A nanobody against a Bacteroidota four helix bundle protein

The starting design was a 126-residue nanobody that sat across the helices of a four helix bundle protein from Bacteroidota.

Target sequence: MTQKKFDLEERFVDLAAATAFFCKDLPNDFTGQYYGNQLLRSAGSAALNFGEAQGTNTDKDYIHEATISLRELKESRVNLKILSRMDYGNEAIRKKLLDEDEQLIKILATIIKSKK

Starting nanobody: EVQLVESGGGLVQPGGSLRLSCAASGFLGILVGYIHWVRRAPGKGEELVARIFPLRDTTYYADSVKGRFTISADISKNTAYLQMNSLRVEDTAVYYCARSRDSGGGLNNIEYFEHWGQGTLVTVSS

Folding the sequences together gives this model.
């Protein structure tokens, strides 16, 4: 059974994929399209930038890419909170996305701090 | 880390019913990827019985159980279920819940399943 160290990137991918599914279920109005598009972009970018961080050769370059990913996670967290206040999207899925987003923020912030 | 715990096995007469549960914990739980039920009968290899992709609520069933078994998922409870009806003696097996993120080399290739439960015994006997 392969171990959890290599699962972190998969967690970012899982979050981005589940977020995309969640966005499809948002109301098809201006507000849903606006926040949905922003959420899809930020969750996707978090995963892509974390992936870029895995390919770096120095801690400085890692911190750069990982910090971009962290900012995107924080943006998506705020977006999910906004959607929660509007009761937009599937509530059970939104709650799981927000919880996972928060966990990844904590993990990535800790990793970045450990490299400074 | 994902953990899977099966429950609901037991002894039942032919024609009876059982409902198996697969409770998931960790990350996004059962939300992303596939949840599978695999069974191993005494002296036999593994058989993929059923699978669900909860995000799309799409399912697959082995021909041997089609029409008798129903797989479902409750995302809010992080639990997948296998409703087994019209049970037969040949359904006697240890039933395992397993998870994969994608199809790997194929949807029926259990070597690519990433997480497995401990199994729950189902005995169908008079």
């Amino acid at each position: 059974m392969t171990q959890k160290k290599f699962d972190l990137e998969e967690r970012f991918v899982d979050l981005a994929a589940a977020t995309a599914f969640f966005c499809k279920d948002l109301p098809n109005d201006f507000t849903g399209q606006y926040y949905g598009n922003q959420l899809l972009r930020s969750a996707g970018s978090a995963a892509l930038n974390f992936g870029e961080a895995q390919g770096t050769n120095t801690d400085k370059d890692y911190i750069h890419e990982a910090t971009i990913s962290l900012r995107e996670l924080k943006e998506s967290r705020v977006n999910l909170k906004i959607l929660s206040r509007m009761d937009y999207g599937n509530e059970a899925i939104r709650k799981k996305l927000l919880d996972e987003d928060e966990q990844l923020i904590k993990i990535l912030a800790t990793i970045i701090k450990s490299k400074k | 880390e994902v953990q899977l715990v099966e429950s609901g096995g037991g002894l039942v007469q032919p024609g009876g019913s059982l409902r198996l549960s697969c409770a998931a914990s960790g990350f996004l739980g059962i939300l992303v990827g596939y949840i599978h039920w695999v069974r191993r009968a005494p002296g036999k290899g593994e058989e993929l019985v059923a699978r669900i992709f909860p995000l799309r609520d799409t399912t697959y069933y082995a021909d041997s159980v089609k029409g008798r078994f129903t797989i479902s998922a409750d995302i809010s409870k992080n639990t997948a279920y296998l409703q087994m009806n019209s049970l037969r003696v040949e359904d006697t097996a240890v039933y395992y819940c397993a998870r994969s993120r994608d199809s790997g080399g194929g949807l029926n290739n259990i070597e690519y399943f990433e997480h497995w439960g401990q199994g729950t015994l189902v005995t169908v006997s008079s």

All structures and binding changes described here were computed, and none was measured in the lab. Numbering runs sequentially along each chain and follows no antibody scheme.

In CDR1, F27 lay against target R11, L28 against target D14, K96 and E100, L31 against target A18 and I93, and V32 against target D14. In CDR2, L55 rested on target F21, while R56 sat near the like-charged target K24. Framework residues I75 (through its backbone) and N78 hydrogen-bonded to target K96. From CDR3, R99 and R101 formed salt bridges with target D14. Each variant was made from the best design so far, called the baseline, and compared with it.

1. Under F27->K + L55->V, the interface was predicted to weaken. The new lysine lay against target E100 instead of R11, while the valine still reached target F21. The nanobody shifted, and its N78 lost the hydrogen bond to target K96. Either substitution could have been responsible.

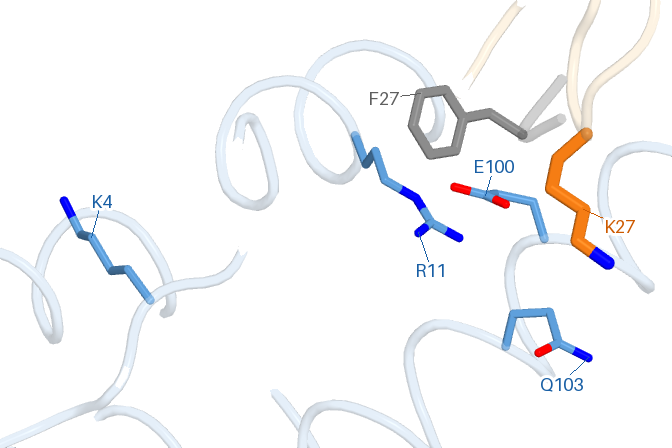
F27->K with target K4, R11, E100 and Q103, showing the old side chain in gray, the new one in orange and target residues in blue. These views use one predicted model apiece and draw its polar contacts as dashes; the text counts only contacts that most of the models share.

2. L28->K + L31->P was evaluated for its effect on binding, and the prediction was strongly unfavorable. The nanobody could no longer be placed reliably, so there were no new contacts to read. Both leucines had lain against the target helices, and exchanging them for a charge and a backbone-restricting proline plausibly disrupted the seating of CDR1.

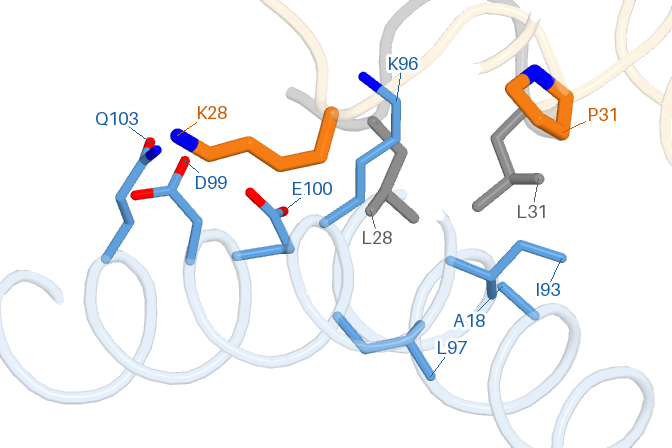
L28->K + L31->P laid onto the earlier pose, with target residues including A18, I93, K96 and E100.

3. Modeling suggested that, upon F27->T + V32->K, the binder lost affinity. The threonine left target R11 and hydrogen-bonded to target E100 and Q103, which looked useful. The lysine lay against target D14, as the valine had, but formed no salt bridge, and binder R99 lost its own bridge to that aspartate. Crowding by another positive charge may have been the cost, though neither substitution was tested alone.

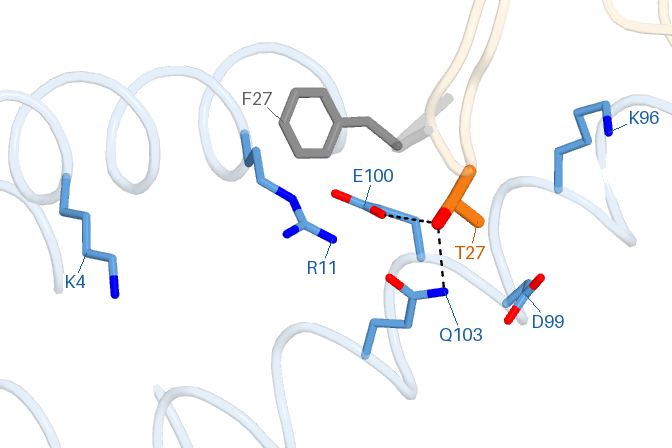
F27->T with target residues including R11, D99, E100 and Q103.

4. The model output for L55->V + R101->Y was impaired binding. No dependable pose emerged. Tyrosine could not reproduce the arginine's salt bridge to target D14, and valine offered less reach toward target F21, but those explanations rested on chemistry alone.

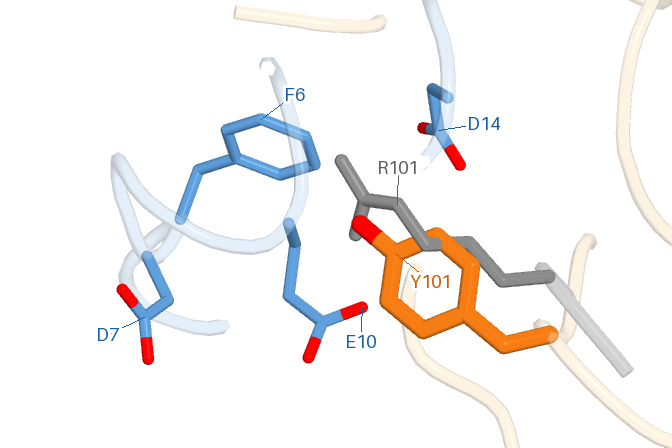
R101->Y with target F6, D7, E10 and D14.

5. Edited by L28->K + L55->Y, the binder was expected to bind about as strongly as before, and the baseline stayed. The lysine gave up the leucine's packing and only grazed target Q103, whereas the tyrosine spread over target A18, F21 and I93. The nanobody moved, with its L31 leaving target A18 and I93 and its I30 settling on target L15, A18 and L97. Gains and losses may have cancelled.

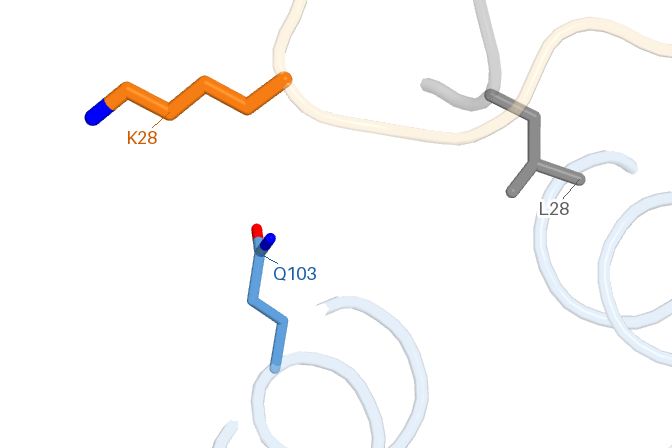
L28->K with target Q103, the old binder laid onto the new pose.

6. Under L55->W, the computed interface became weaker. The tryptophan kept the contact with target F21 and added A20, but the nanobody changed position. Binder F27 left target R11, and target K96 lost its packing with binder I75 and its hydrogen bond with binder N78. The large indole ring apparently fitted only at the expense of contacts elsewhere.

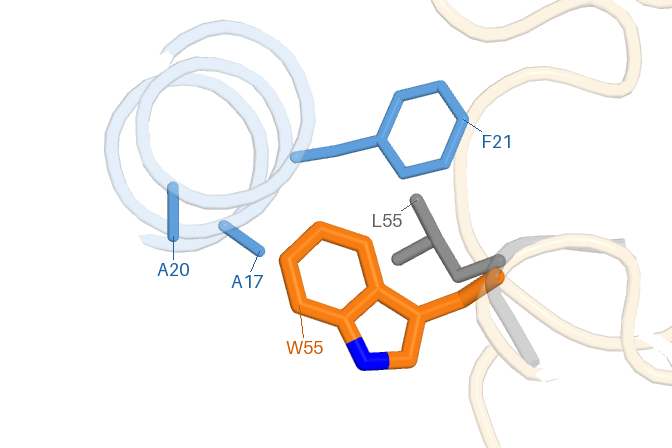
L55->W with target A17, A20 and F21, the old binder laid onto the new pose.

7. F27->S was evaluated next, and the predicted effect on binding was favorable, making this the baseline. Where phenylalanine had leaned on target R11, serine tucked against target D99 and E100 and hydrogen-bonded to E100. A small hydroxyl side chain probably suited this acidic patch. Elsewhere, binder L55 replaced L31 against target A18, and binder R99 lost its salt bridge to target D14.

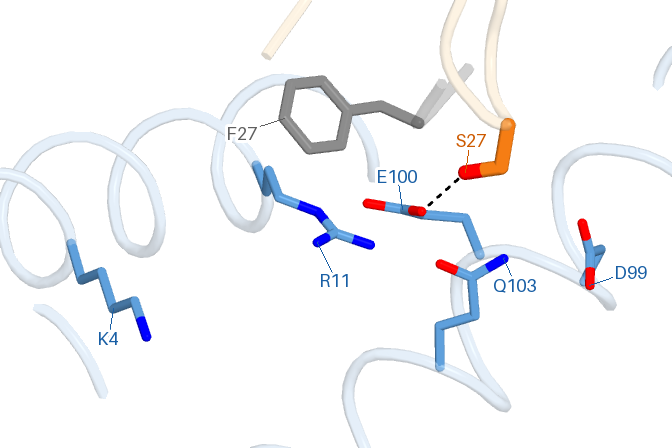
F27->S with target K4, R11, D99, E100 and Q103.

8. Modeling suggested that R101->N cost the binder affinity. In the baseline, the arginine formed salt bridges with target E10 and D14, but the shorter, neutral asparagine scarcely reached E10. As a lone substitution, it argued that these carboxylates favored a long, positively charged partner.

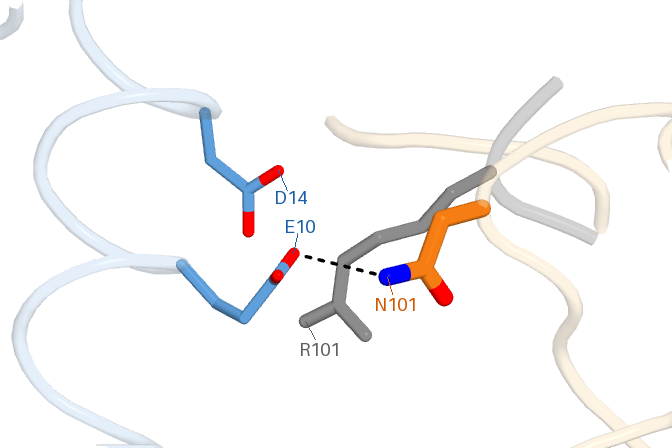
R101->N with target E10 and D14.

9. For F53->P + L55->N, the model reported impaired binding. The proline lost the phenylalanine's contact with target F21, and the asparagine touched F21 but no longer target A18. Binder R56 also came off target F21, and binder R101 lost its bridge to target E10. Thinner hydrophobic cover over the target's aromatic ring was a likely cause.

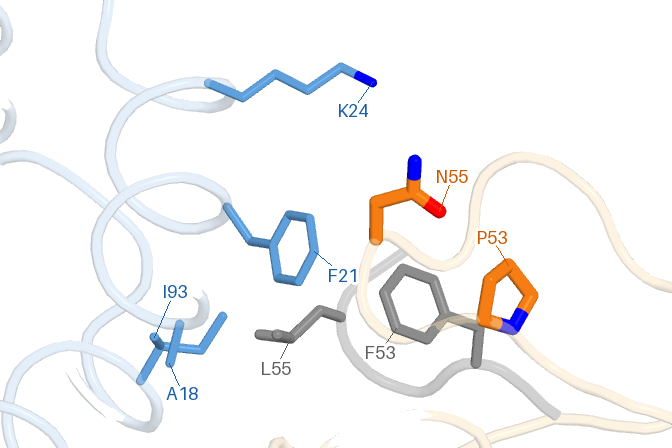
F53->P + L55->N with target A18, F21, K24 and I93.

10. With L28->I, the binder was expected to hold the target less strongly. Leucine had reached target D14, K96, L97 and E100, while isoleucine kept only K96 and E100, and binder S27 lost its hydrogen bond to target E100. Binder V32 gained target A18 and binder R99 regained target D14, without making up the difference. Branching nearer the backbone seemed to fit this site less well.

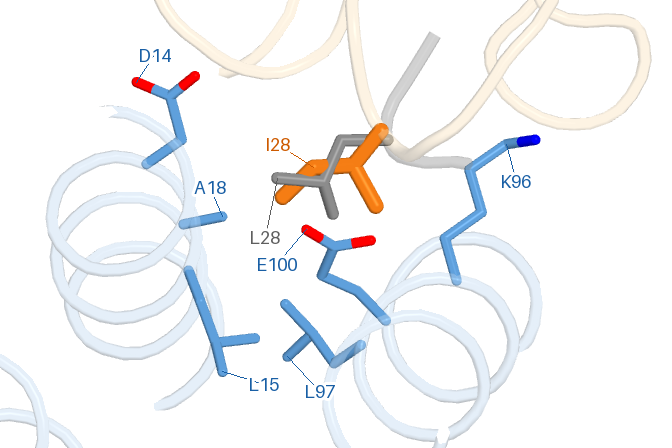
L28->I with target residues including D14, K96, L97 and E100.

11. Under L31->E, the interface was predicted to become much weaker. The glutamate formed a salt bridge with target K96, and binder S27 gained hydrogen bonds to target D99 and Q103, but the leucine's contact with target I93 disappeared. Placing a carboxylate beside a hydrophobic surface probably cost more than the added polar contacts returned.

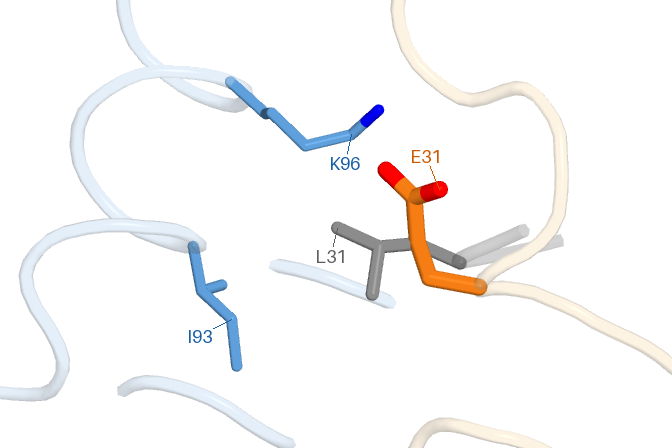
L31->E with target I93 and K96.

12. L55->I + R101->S was assessed, and the computed effect on binding was strongly unfavorable. The isoleucine preserved the contacts with target A18 and F21, whereas the serine made no lasting contact, forfeiting the salt bridges to target E10 and D14. Binder L31 also traded target K96 for A18. The missing arginine was the likelier culprit, given variant 8, although isoleucine may have added to the loss.

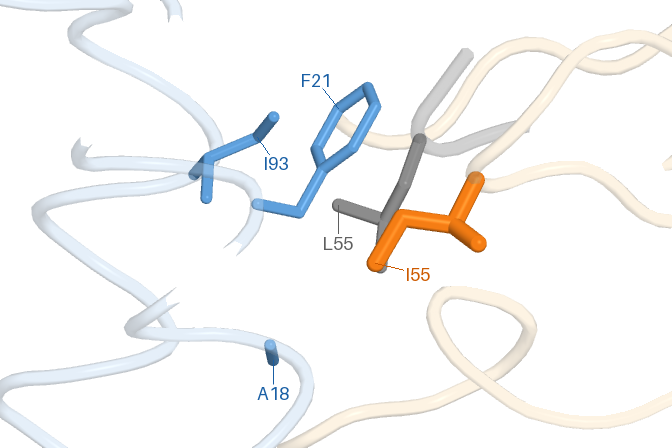
L55->I with target A18, F21 and I93.

13. Modeling indicated that, upon S27->F + L28->H, affinity fell. The phenylalanine took over the leucine's former site among target D14, K96, L97 and E100, while the histidine lay against target R11 and hydrogen-bonded to D14. The serine's hydrogen bond was gone, and in the altered pose so was the one from binder N78 to target K96. Refilling the site was apparently not enough.

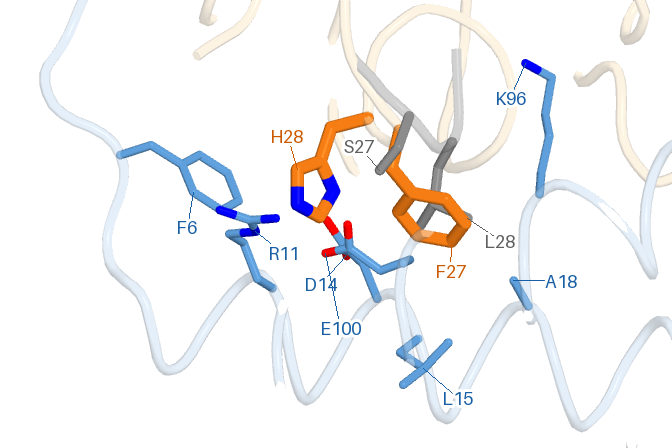
S27->F + L28->H with target residues including R11, D14, L15, K96 and E100.

14. The model's result for S27->F + L107->G was impaired binding. The phenylalanine lay against target R11, D14 and E100 without the serine's hydrogen bond. Binder position 107 had no persistent target contact before or after, which pointed toward position 27, though glycine could also have loosened CDR3.

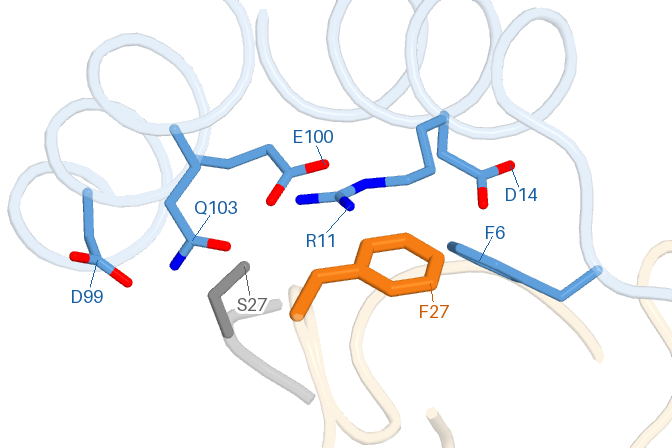
S27->F with target residues including R11, D14, D99 and E100.

15. Edited by L55->Y + R56->Y, the binder was expected to bind more strongly, and this became the baseline. Binder Y55 stayed on target F21 and added hydrogen bonds to that residue's backbone and to target D25. Binder Y56 also kept contact with F21, while removing the positive charge beside target K24. Binder L28 and L31 gained target A18, and L31 exchanged target K96 for F21. New hydrogen bonds and reduced repulsion could both have helped, but their shares could not be separated.

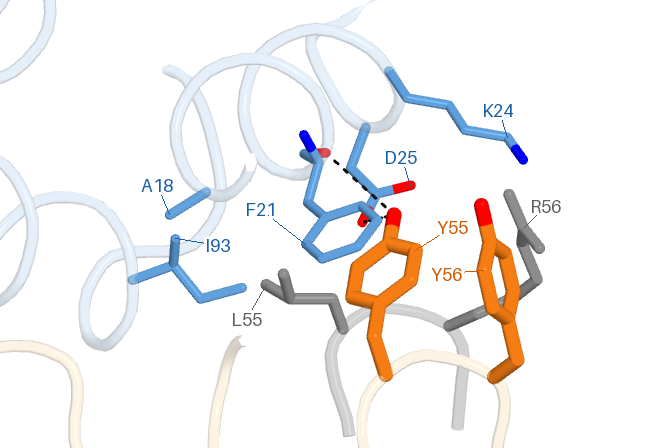
L55->Y + R56->Y with target A18, F21, K24, D25 and I93.

16. Under S27->H, the modeled interface weakened. In this baseline, the serine hydrogen-bonded to target D99, E100 and Q103. Histidine turned to target R11 and hydrogen-bonded there instead, and binder L28 lost target A18. Polarity alone seemed insufficient, perhaps because the ring was too large for the serine's niche.

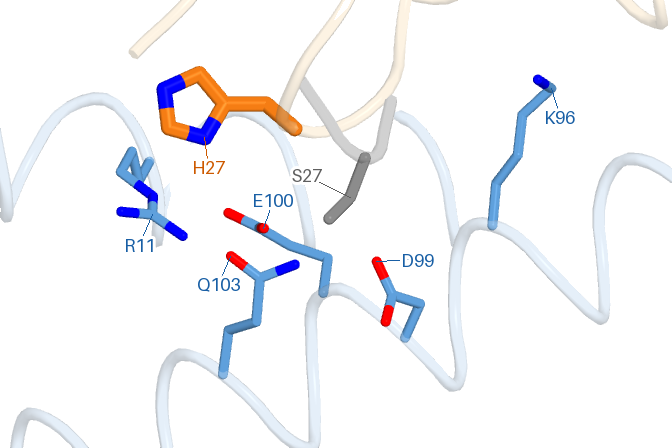
S27->H with target R11, K96, D99, E100 and Q103.

17. S27->F + L31->P was evaluated, and the prediction for binding was strongly unfavorable. The phenylalanine touched only target E100, without the serine's hydrogen bonds, and the proline abandoned target A18, F21 and I93. The nanobody shifted, with its L28 losing target A18 and K96 and its V32 losing target D14. The drop exceeded those of the other S27->F variants, suggesting a substantial penalty from the proline.

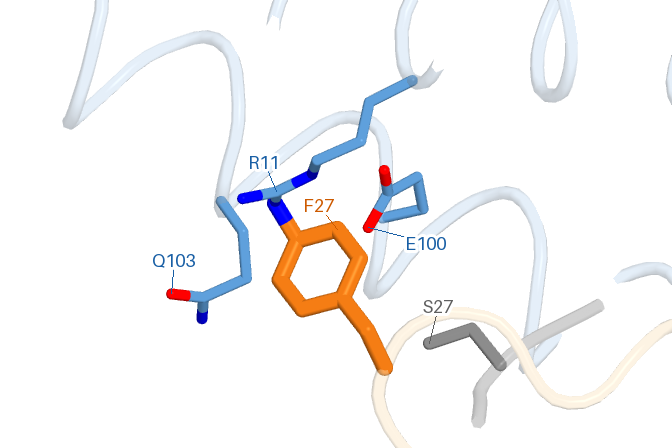
S27->F with target R11, E100 and Q103, the old binder laid onto the new pose.

The best design was variant 15, which carried F27->S + L55->Y + R56->Y relative to the start. It was predicted to bind far better than the starting nanobody, with moderate confidence in the modeled interface.

Final nanobody: EVQLVESGGGLVQPGGSLRLSCAASGSLGILVGYIHWVRRAPGKGEELVARIFPYYDTTYYADSVKGRFTISADISKNTAYLQMNSLRVEDTAVYYCARSRDSGGGLNNIEYFEHWGQGTLVTVSS

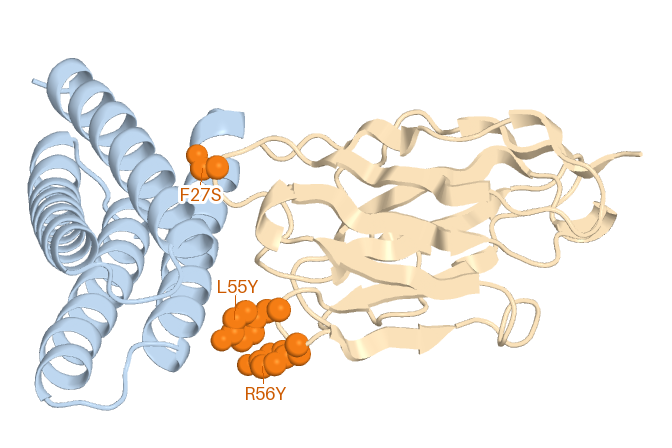
The whole final complex, with the target in pale blue, the binder in pale orange and side chains that differ from the start as orange spheres.

Taken together, the predictions favored a hydrophobic center with well-matched polar contacts around it. Binder L28, L31 and V32 formed that center, over target D14, A18, F21, I93, K96 and E100. Leucine was preferred even to isoleucine at binder position 28, although lysine there was tolerated alongside Y55 in a different pose. Every variant that put proline or glutamate at position 31 fared far worse.

Around target F21, the predictions favored aromatic side chains at binder positions 53, 55 and 56, with Y55 reaching target D25 and no positive charge facing target K24. The tyrosines were supported only as a pair. At the edges, the preference was for a small hydroxyl side chain, serine, at binder position 27 against target D99, E100 and Q103, and for arginine at position 101 against target E10 and D14. Binder R99 also paired with target D14, and framework I75 and N78 held target K96, though these positions were never varied.

The changes to avoid, by these predictions, were a ring at binder position 27, an acidic residue or proline at 31, tryptophan at 55, and loss of the long positive side chain at 101.